Interviewer: Our starting design is a nanobody against a lasso peptide biosynthesis B2 protein from Nonomuraea.

The target sequence is MTSHMALPPLEHRLTLAHRLSAVIAHLLAAALIRLPFRLLSRVLGMVGRWCRHAATPTQARIAAEAARWAGHWMPGRAACLENAVAAMLTAAVRGRRVHVCIGARTQPYAAHAWIETTSGASGEPYHPDRPYHLLLRI

The nanobody starts as EVQLVESGGGLVQAGGSLGLSCSASGLTYPPWFMGWYRQAPGKQREFVARINADGSTNYADTVKGRFTISRDNAKNTVYLQMNSLKPEDTAVYYCSSLGRDIRLYWGQGTLVTVSS

Structure prediction before any mutation:
Amino acid sequence: MTSHMALPPLEHRLTLAHRLSAVIAHLLAAALIRLPFRLLSRVLGMVGRWCRHAATPTQARIAAEAARWAGHWMPGRAACLENAVAAMLTAAVRGRRVHVCIGARTQPYAAHAWIETTSGASGEPYHPDRPYHLLLRI
Amino acid sequence: EVQLVESGGGLVQAGGSLGLSCSASGLTYPPWFMGWYRQAPGKQREFVARINADGSTNYADTVKGRFTISRDNAKNTVYLQMNSLKPEDTAVYYCSSLGRDIRLYWGQGTLVTVSS
């Protein structure tokens, strides 16, 4: 249930600025996710520390929607991680801090990457019936 | 092409110790984590322990203080030292890895039986 799915309906009207920044963010995210874990974690941590404000739940959802919209047009096997990093970068260019999360679950076996606000609000369009066990938060 | 191979399972008396190992092959990059899940008969597979790429570790509450996970970075091999084993620890132990592609990979499992 990843990058080859149809784009879900947008909850928010995406501005041209969000759309453009999300496309650029995806290009950067594609490069960044190829980095070794320690370097990727350090870079994303620095990006977060440079943000002046924590994102609100609405800002996080908009950033995630913009990243998913932009990612729909880009092929990739790690689409959810690329989308999550792109969402973080989309929020960060506006000075809004979010965290990239990676989690897994056993029933059914699946892994996923997403963003959360500092307070834990998810950027995903819906709450999962079977929550992911959080593995990493950057 | 990714393969995870577990070894070290067997029969052990309650209170005893057992070490498991898992060797990974076919991964292009070091994985996000390697770790262990277990499945007792008639139960769902549950998380046991993991070691993340940065070396940090996480444990299920039921095994904290008794189990220790470690990694040999050069061999892409992870180990689970299980001490103070209880009959409740009897299960098939599965090695698991989260690849850079955000896919979970699983080994075939190794049986650990703890007898009283």

How does it sit?

Designer: With each chain numbered sequentially, binder W32 in CDR1 lies against a hydrophobic patch of target F37, L40, L81, I102 and L136. CDR2 meets target F37, R38 and L135, CDR3 reaches between target helices and strands, and the framework touches target Q107, Y109 and H133. Every structure and binding effect here is computed, not measured.

Interviewer: Should W32Y be considered a gain-of-binding mutant?

Designer: No, it is predicted to lose binding. Tryptophan covers that hydrophobic patch, whereas the tyrosine mutant has no reliable placement. A smaller ring with a polar hydroxyl probably suits the greasy surface poorly.

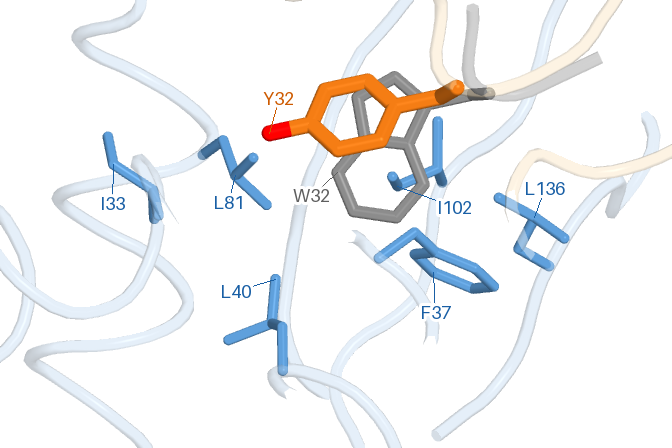
W32Y near target F37, L40 and L81, with the old side chain gray, the new one orange and target residues blue. In every panel, a dashed line is a polar contact in that particular model; the text goes by what most predictions agree on, which may be fewer bonds.

Interviewer: Does L104R, in CDR3, impair binding?

Designer: Yes, predicted binding is severely impaired. Leucine rests on target strand residue A104, and with arginine no convincing complex emerges. A charge may be unwelcome against that small nonpolar residue.

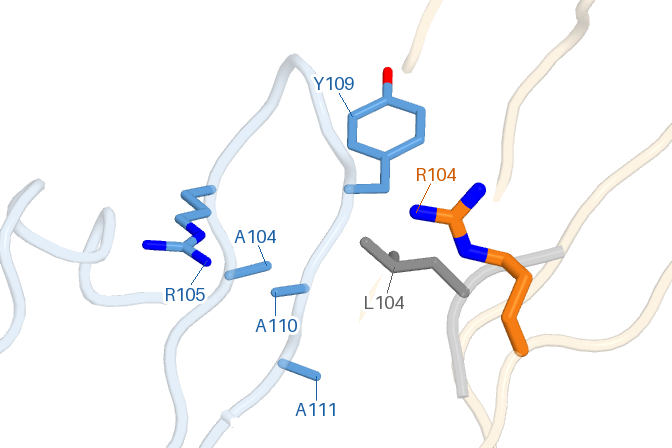
L104R beside target A104, R105 and A110.

Interviewer: Would swapping the parent for R100F improve our hit?

Designer: No, it is a predicted setback. This CDR3 arginine hydrogen-bonds to the backbone of target I33 and L35. Phenylalanine's ring cannot do that, which may be why the mutant's placement is uncertain.

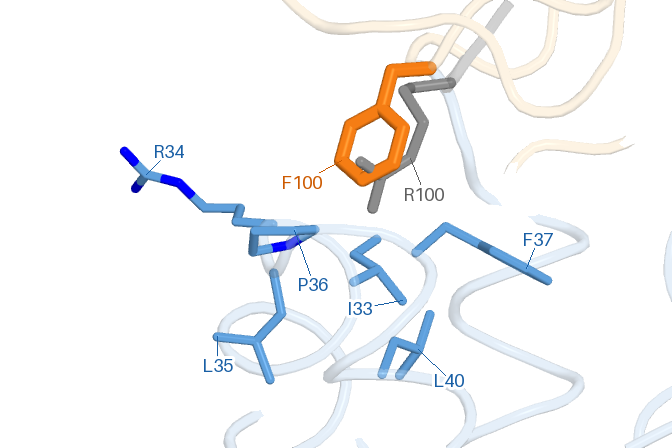
R100F, overlaid on the parent's pose, near target I33, R34 and L35.

Interviewer: Gain, loss or no change from W32M?

Designer: Essentially no predicted change, so the parent stays. Methionine keeps only target F37 and I102 from tryptophan's patch, and binder D54 leaves target F37. A long, flexible nonpolar chain seems an adequate substitute.

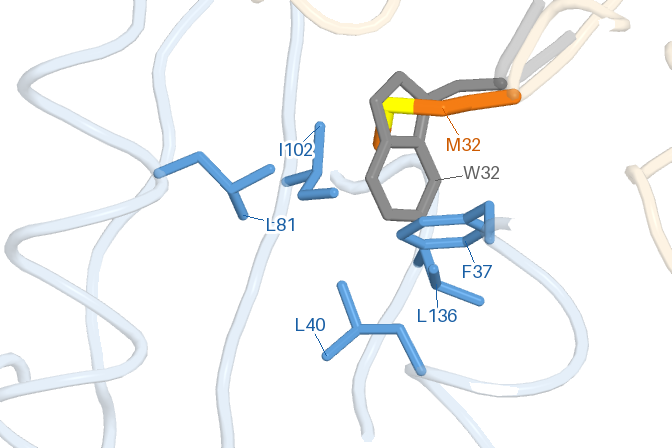
W32M with target F37, L40, L81 and I102.

Interviewer: Do L98V, I102S and L104I together, all in CDR3, represent an improvement?

Designer: No, a large predicted regression, without a trustworthy pose. In the parent, binder L98 only grazes the target, L104 meets target A104, and binder I102 nestles among target C80, L81, I102, A111 and H112. Small, polar serine could leave that pocket unfilled, but the three effects cannot be separated.

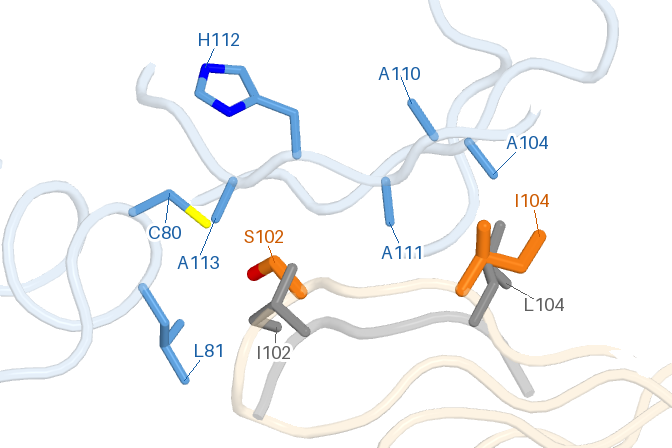
I102S and L104I near target C80, L81, A104 and A111.

Interviewer: Does I102M count as a gain-of-binding mutant?

Designer: Yes, it gains predicted binding and becomes the parent. Methionine trades target L81 for A113 and keeps the other pocket contacts, suggesting that an unbranched chain reaches further. Binder L98 and L104 pick up target A111 and Y109 respectively, although binder W32 leaves target L40 and binder R50 loses its hydrogen bond to target L135.

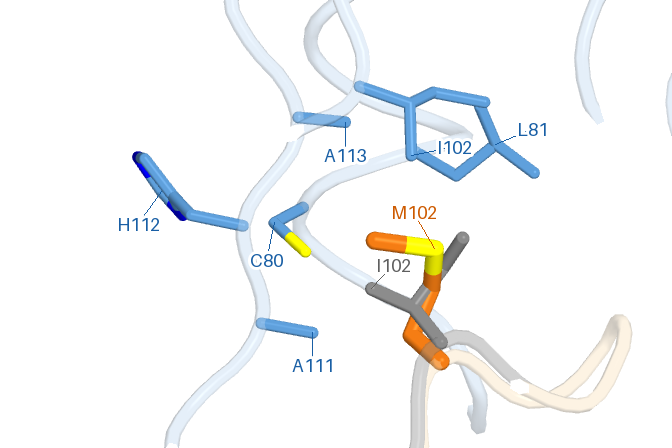
I102M among target C80, L81, A111, H112 and A113.

Interviewer: Is binding impaired by Y29L, in CDR1?

Designer: No, predicted binding improves, and we carry it forward. Tyrosine makes no lasting contact, while leucine settles against target loop residue P36. Proline's nonpolar ring is a plausible partner for a compact aliphatic side chain.

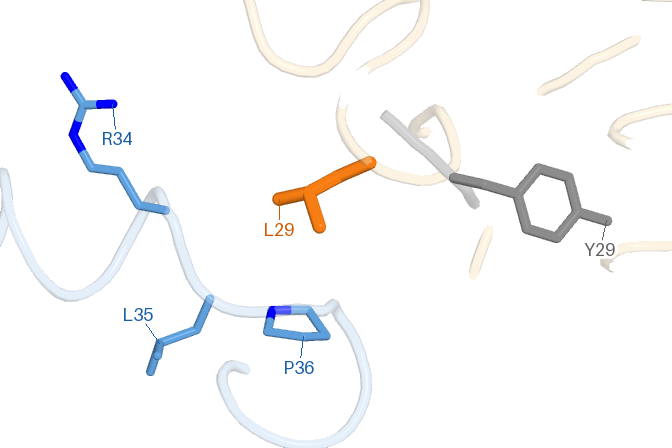
Y29L beside target R34, L35 and P36.

Interviewer: Would replacing the parent with P30E, next door, improve our hit?

Designer: Yes, a predicted improvement, and it is kept. Proline has no stable contact. Glutamate lies along target P36 and F37 and hydrogen-bonds to the F37 backbone, probably anchoring CDR1 at the start of that helix. Binder W32 regains target L40, and binder F33 adds target F37 and I102. In exchange, binder W32 and D54 leave target L136, and binder R100 loses its bond to target L35.

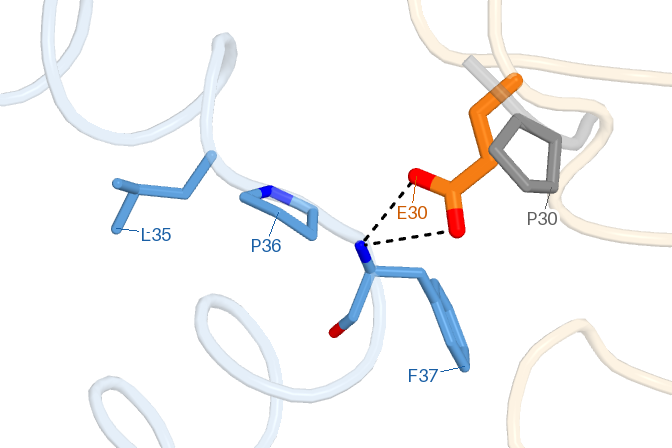
P30E with target L35, P36 and F37.

Interviewer: W32I: gain, loss or no change?

Designer: A large predicted loss. Isoleucine keeps target F37 and I102 but gives up L40 and L81. Binder F33 also loses much of its packing, and binder R71 approaches the like-charged target R38. Methionine manages with the same partners in an earlier parent, so those contacts alone don't explain this. Isoleucine's short, branched shape may unsettle the loop.

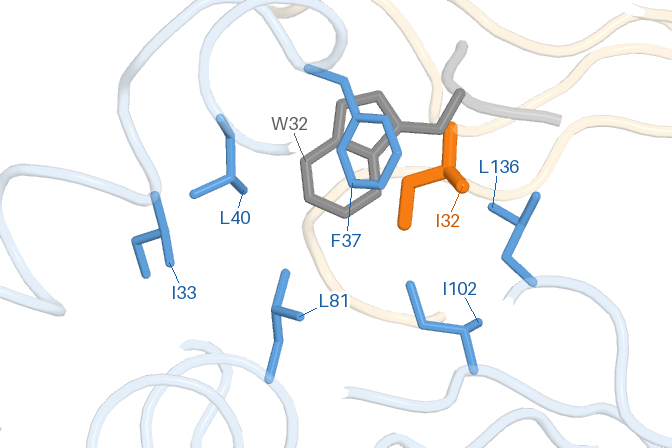
W32I against target F37, L40, L81 and I102.

Interviewer: Is the combination of F33V, D54Y and M102R an improvement?

Designer: No, it is a severe predicted regression with no dependable pose. In the parent, binder F33 spans target F37, I102, L135 and L136, D54 in CDR2 meets target F37 and R38, and M102 fills its pocket. Shrinking the ring or burying a charge could each hurt, but no mutation is tested alone.

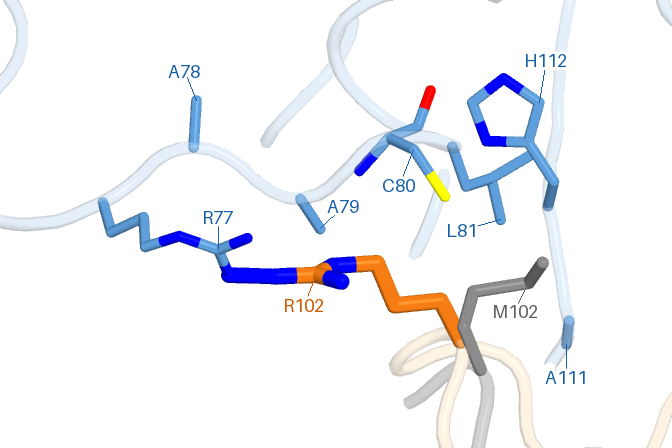
M102R near target R77, C80, L81 and H112.

Interviewer: Should we call E30Y a gain-of-binding mutant?

Designer: No, it loses predicted binding. Glutamate's packing on target P36 and F37 disappears along with its backbone hydrogen bond, and tyrosine finds no lasting partner. The site seems to reward a well-placed acceptor over bulk.

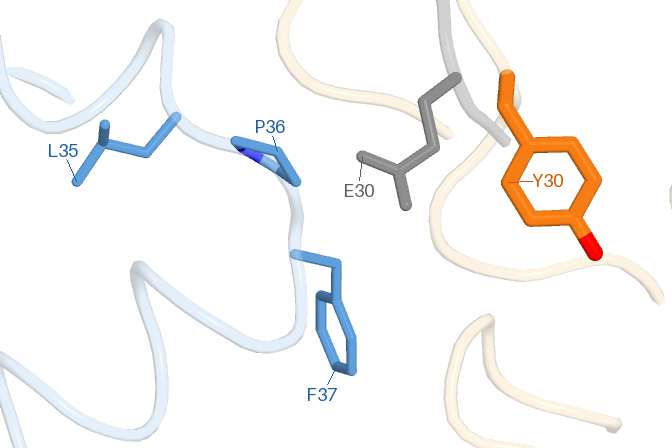
E30Y beside target L35, P36 and F37.

Interviewer: Do E30D, L98M and R100Y together impair binding?

Designer: Yes, heavily in the prediction, and the pose is unresolved. In the parent, binder E30 holds the target F37 backbone, L98 touches target A111, and R100 lies along target R34. Aspartate may be too short for that bond, though any of the three could be responsible.

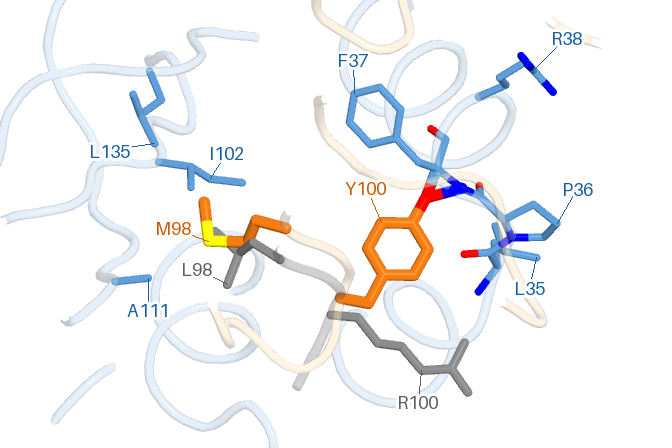
R100Y and L98M near target P36, F37, A111 and L135.

Interviewer: Would trading the parent for F33W, in CDR1, improve our hit?

Designer: No, a major predicted setback. Of phenylalanine's partners, target F37, I102, L135 and L136, tryptophan retains only L135. The nanobody shifts, making some new contacts elsewhere but pulling binder E30 off target F37. The larger ring apparently doesn't fit.

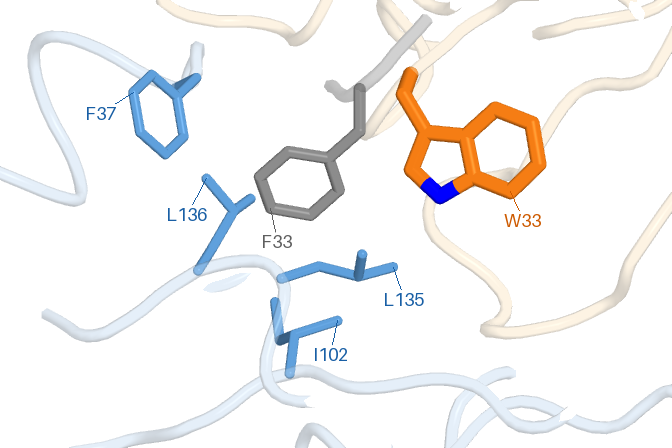
F33W with target F37, I102, L135 and L136.

Interviewer: Gain, loss or no change with R100G?

Designer: A large predicted loss. Arginine packs against target R34 despite their like charges, whereas glycine merely brushes target A78 and L81. Binder E30 and F33 both lose target F37, so arginine may help hold the neighboring loops in place.

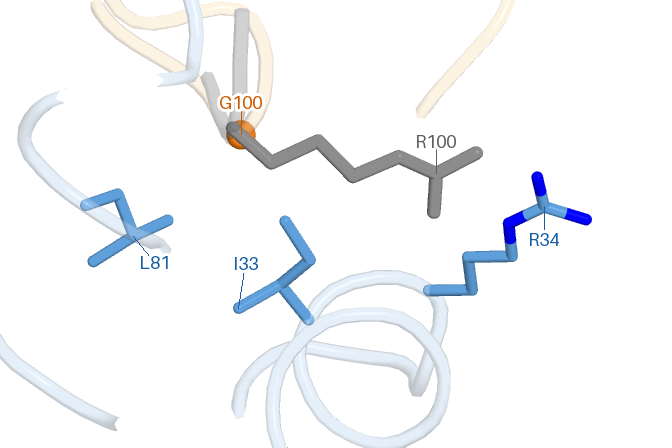
R100G near target I33, R34 and L81.

Interviewer: Does R100D represent an improvement?

Designer: No, another large predicted regression. Aspartate does not pair with target R34 and only skims target I33, A78 and L81. Binder E30 gains a salt bridge to target R38, but it and binder F33 again lose target F37. Arginine's reach and hydrogen bonding seem to matter more than matching charges.

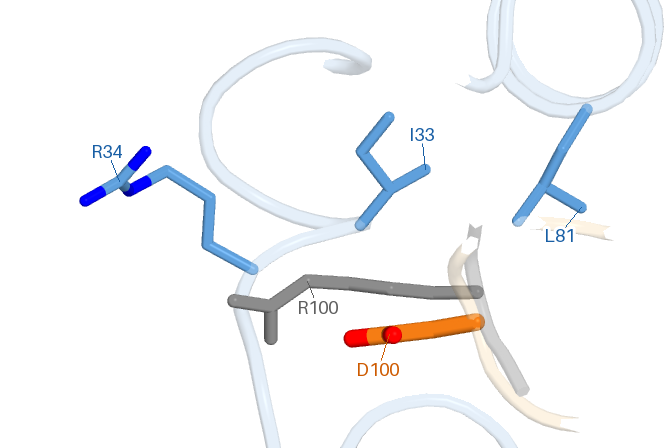
R100D near target I33, R34 and L81.

Interviewer: Do D54L, S56E and N58A, all in CDR2, make a gain-of-binding mutant?

Designer: Yes, it gains predicted binding, and all three enter the parent. Leucine touches target F37 and R38, just as aspartate does, and binder positions 56 and 58 make no sustained contact before or after. Leucine may suit the aromatic ring better, but the contacts don't explain the gain, and no single mutation can take credit.

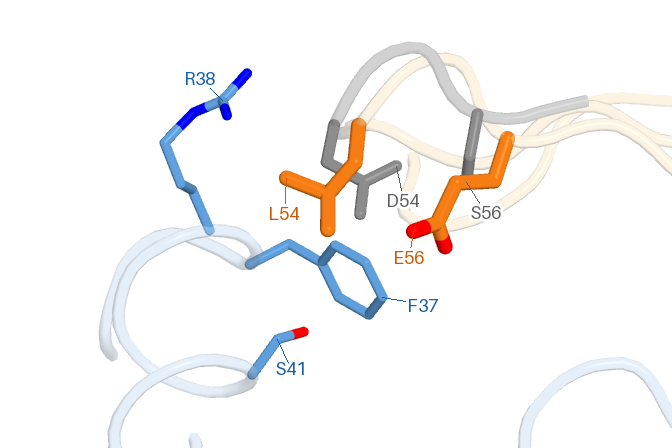
D54L and S56E near target F37, R38 and S41.

Interviewer: Does L104M impair binding?

Designer: No, predicted binding is left intact, and the parent stays. Leucine now only grazes target A104, R105 and A110, while methionine rests more fully on A104 and A110. This spot seems to tolerate either nonpolar chain without rewarding the extra contact.

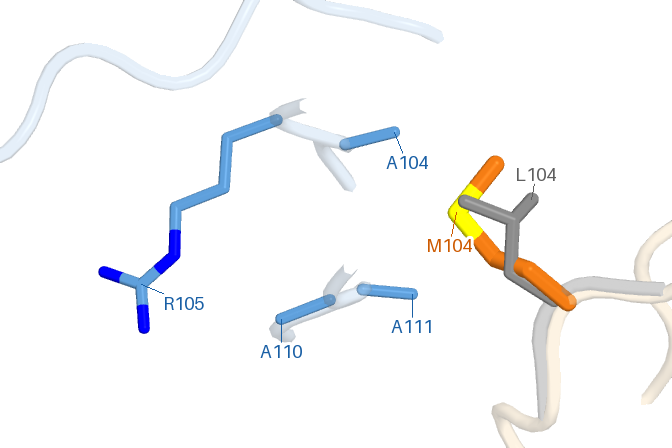
L104M beside target A104, R105 and A110.

Interviewer: Which design comes out best overall?

Designer: The one carrying Y29L, P30E, D54L, S56E, N58A and I102M. Its predicted binding is far better than the start's, and its interface is modelled with confidence.

Its sequence is EVQLVESGGGLVQAGGSLGLSCSASGLTLEPWFMGWYRQAPGKQREFVARINALGETAYADTVKGRFTISRDNAKNTVYLQMNSLKPEDTAVYYCSSLGRDMRLYWGQGTLVTVSS

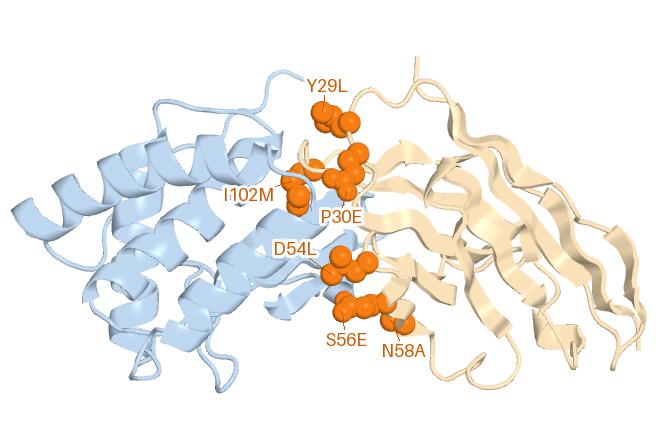
The final complex, with the target pale blue, the binder pale orange and the mutated side chains as orange spheres.

Interviewer: What does this target want from a binder?

Designer: The predictions favor nonpolar coverage of target F37 and the nearby L40, L81, I102 and L135. At binder 32 that means tryptophan, or possibly methionine, and at 33, phenylalanine. Methionine at binder 102 suits the pocket lined by target C80 and A111 to A113. Glutamate at binder 30 secures the target F37 backbone, and arginine at 100 beats every replacement tried. Leucine is favored at binder 29, though its contact with target P36 does not persist, and at 54, though only as part of a trio. Around this core, binder R45 and R50 hydrogen-bond to target Y109 and the L135 backbone respectively.

The predictions argue against tyrosine at binder 30 or 32, isoleucine at 32, tryptophan at 33, arginine at 104, and shortening residue 100, even to offer the target an opposite charge.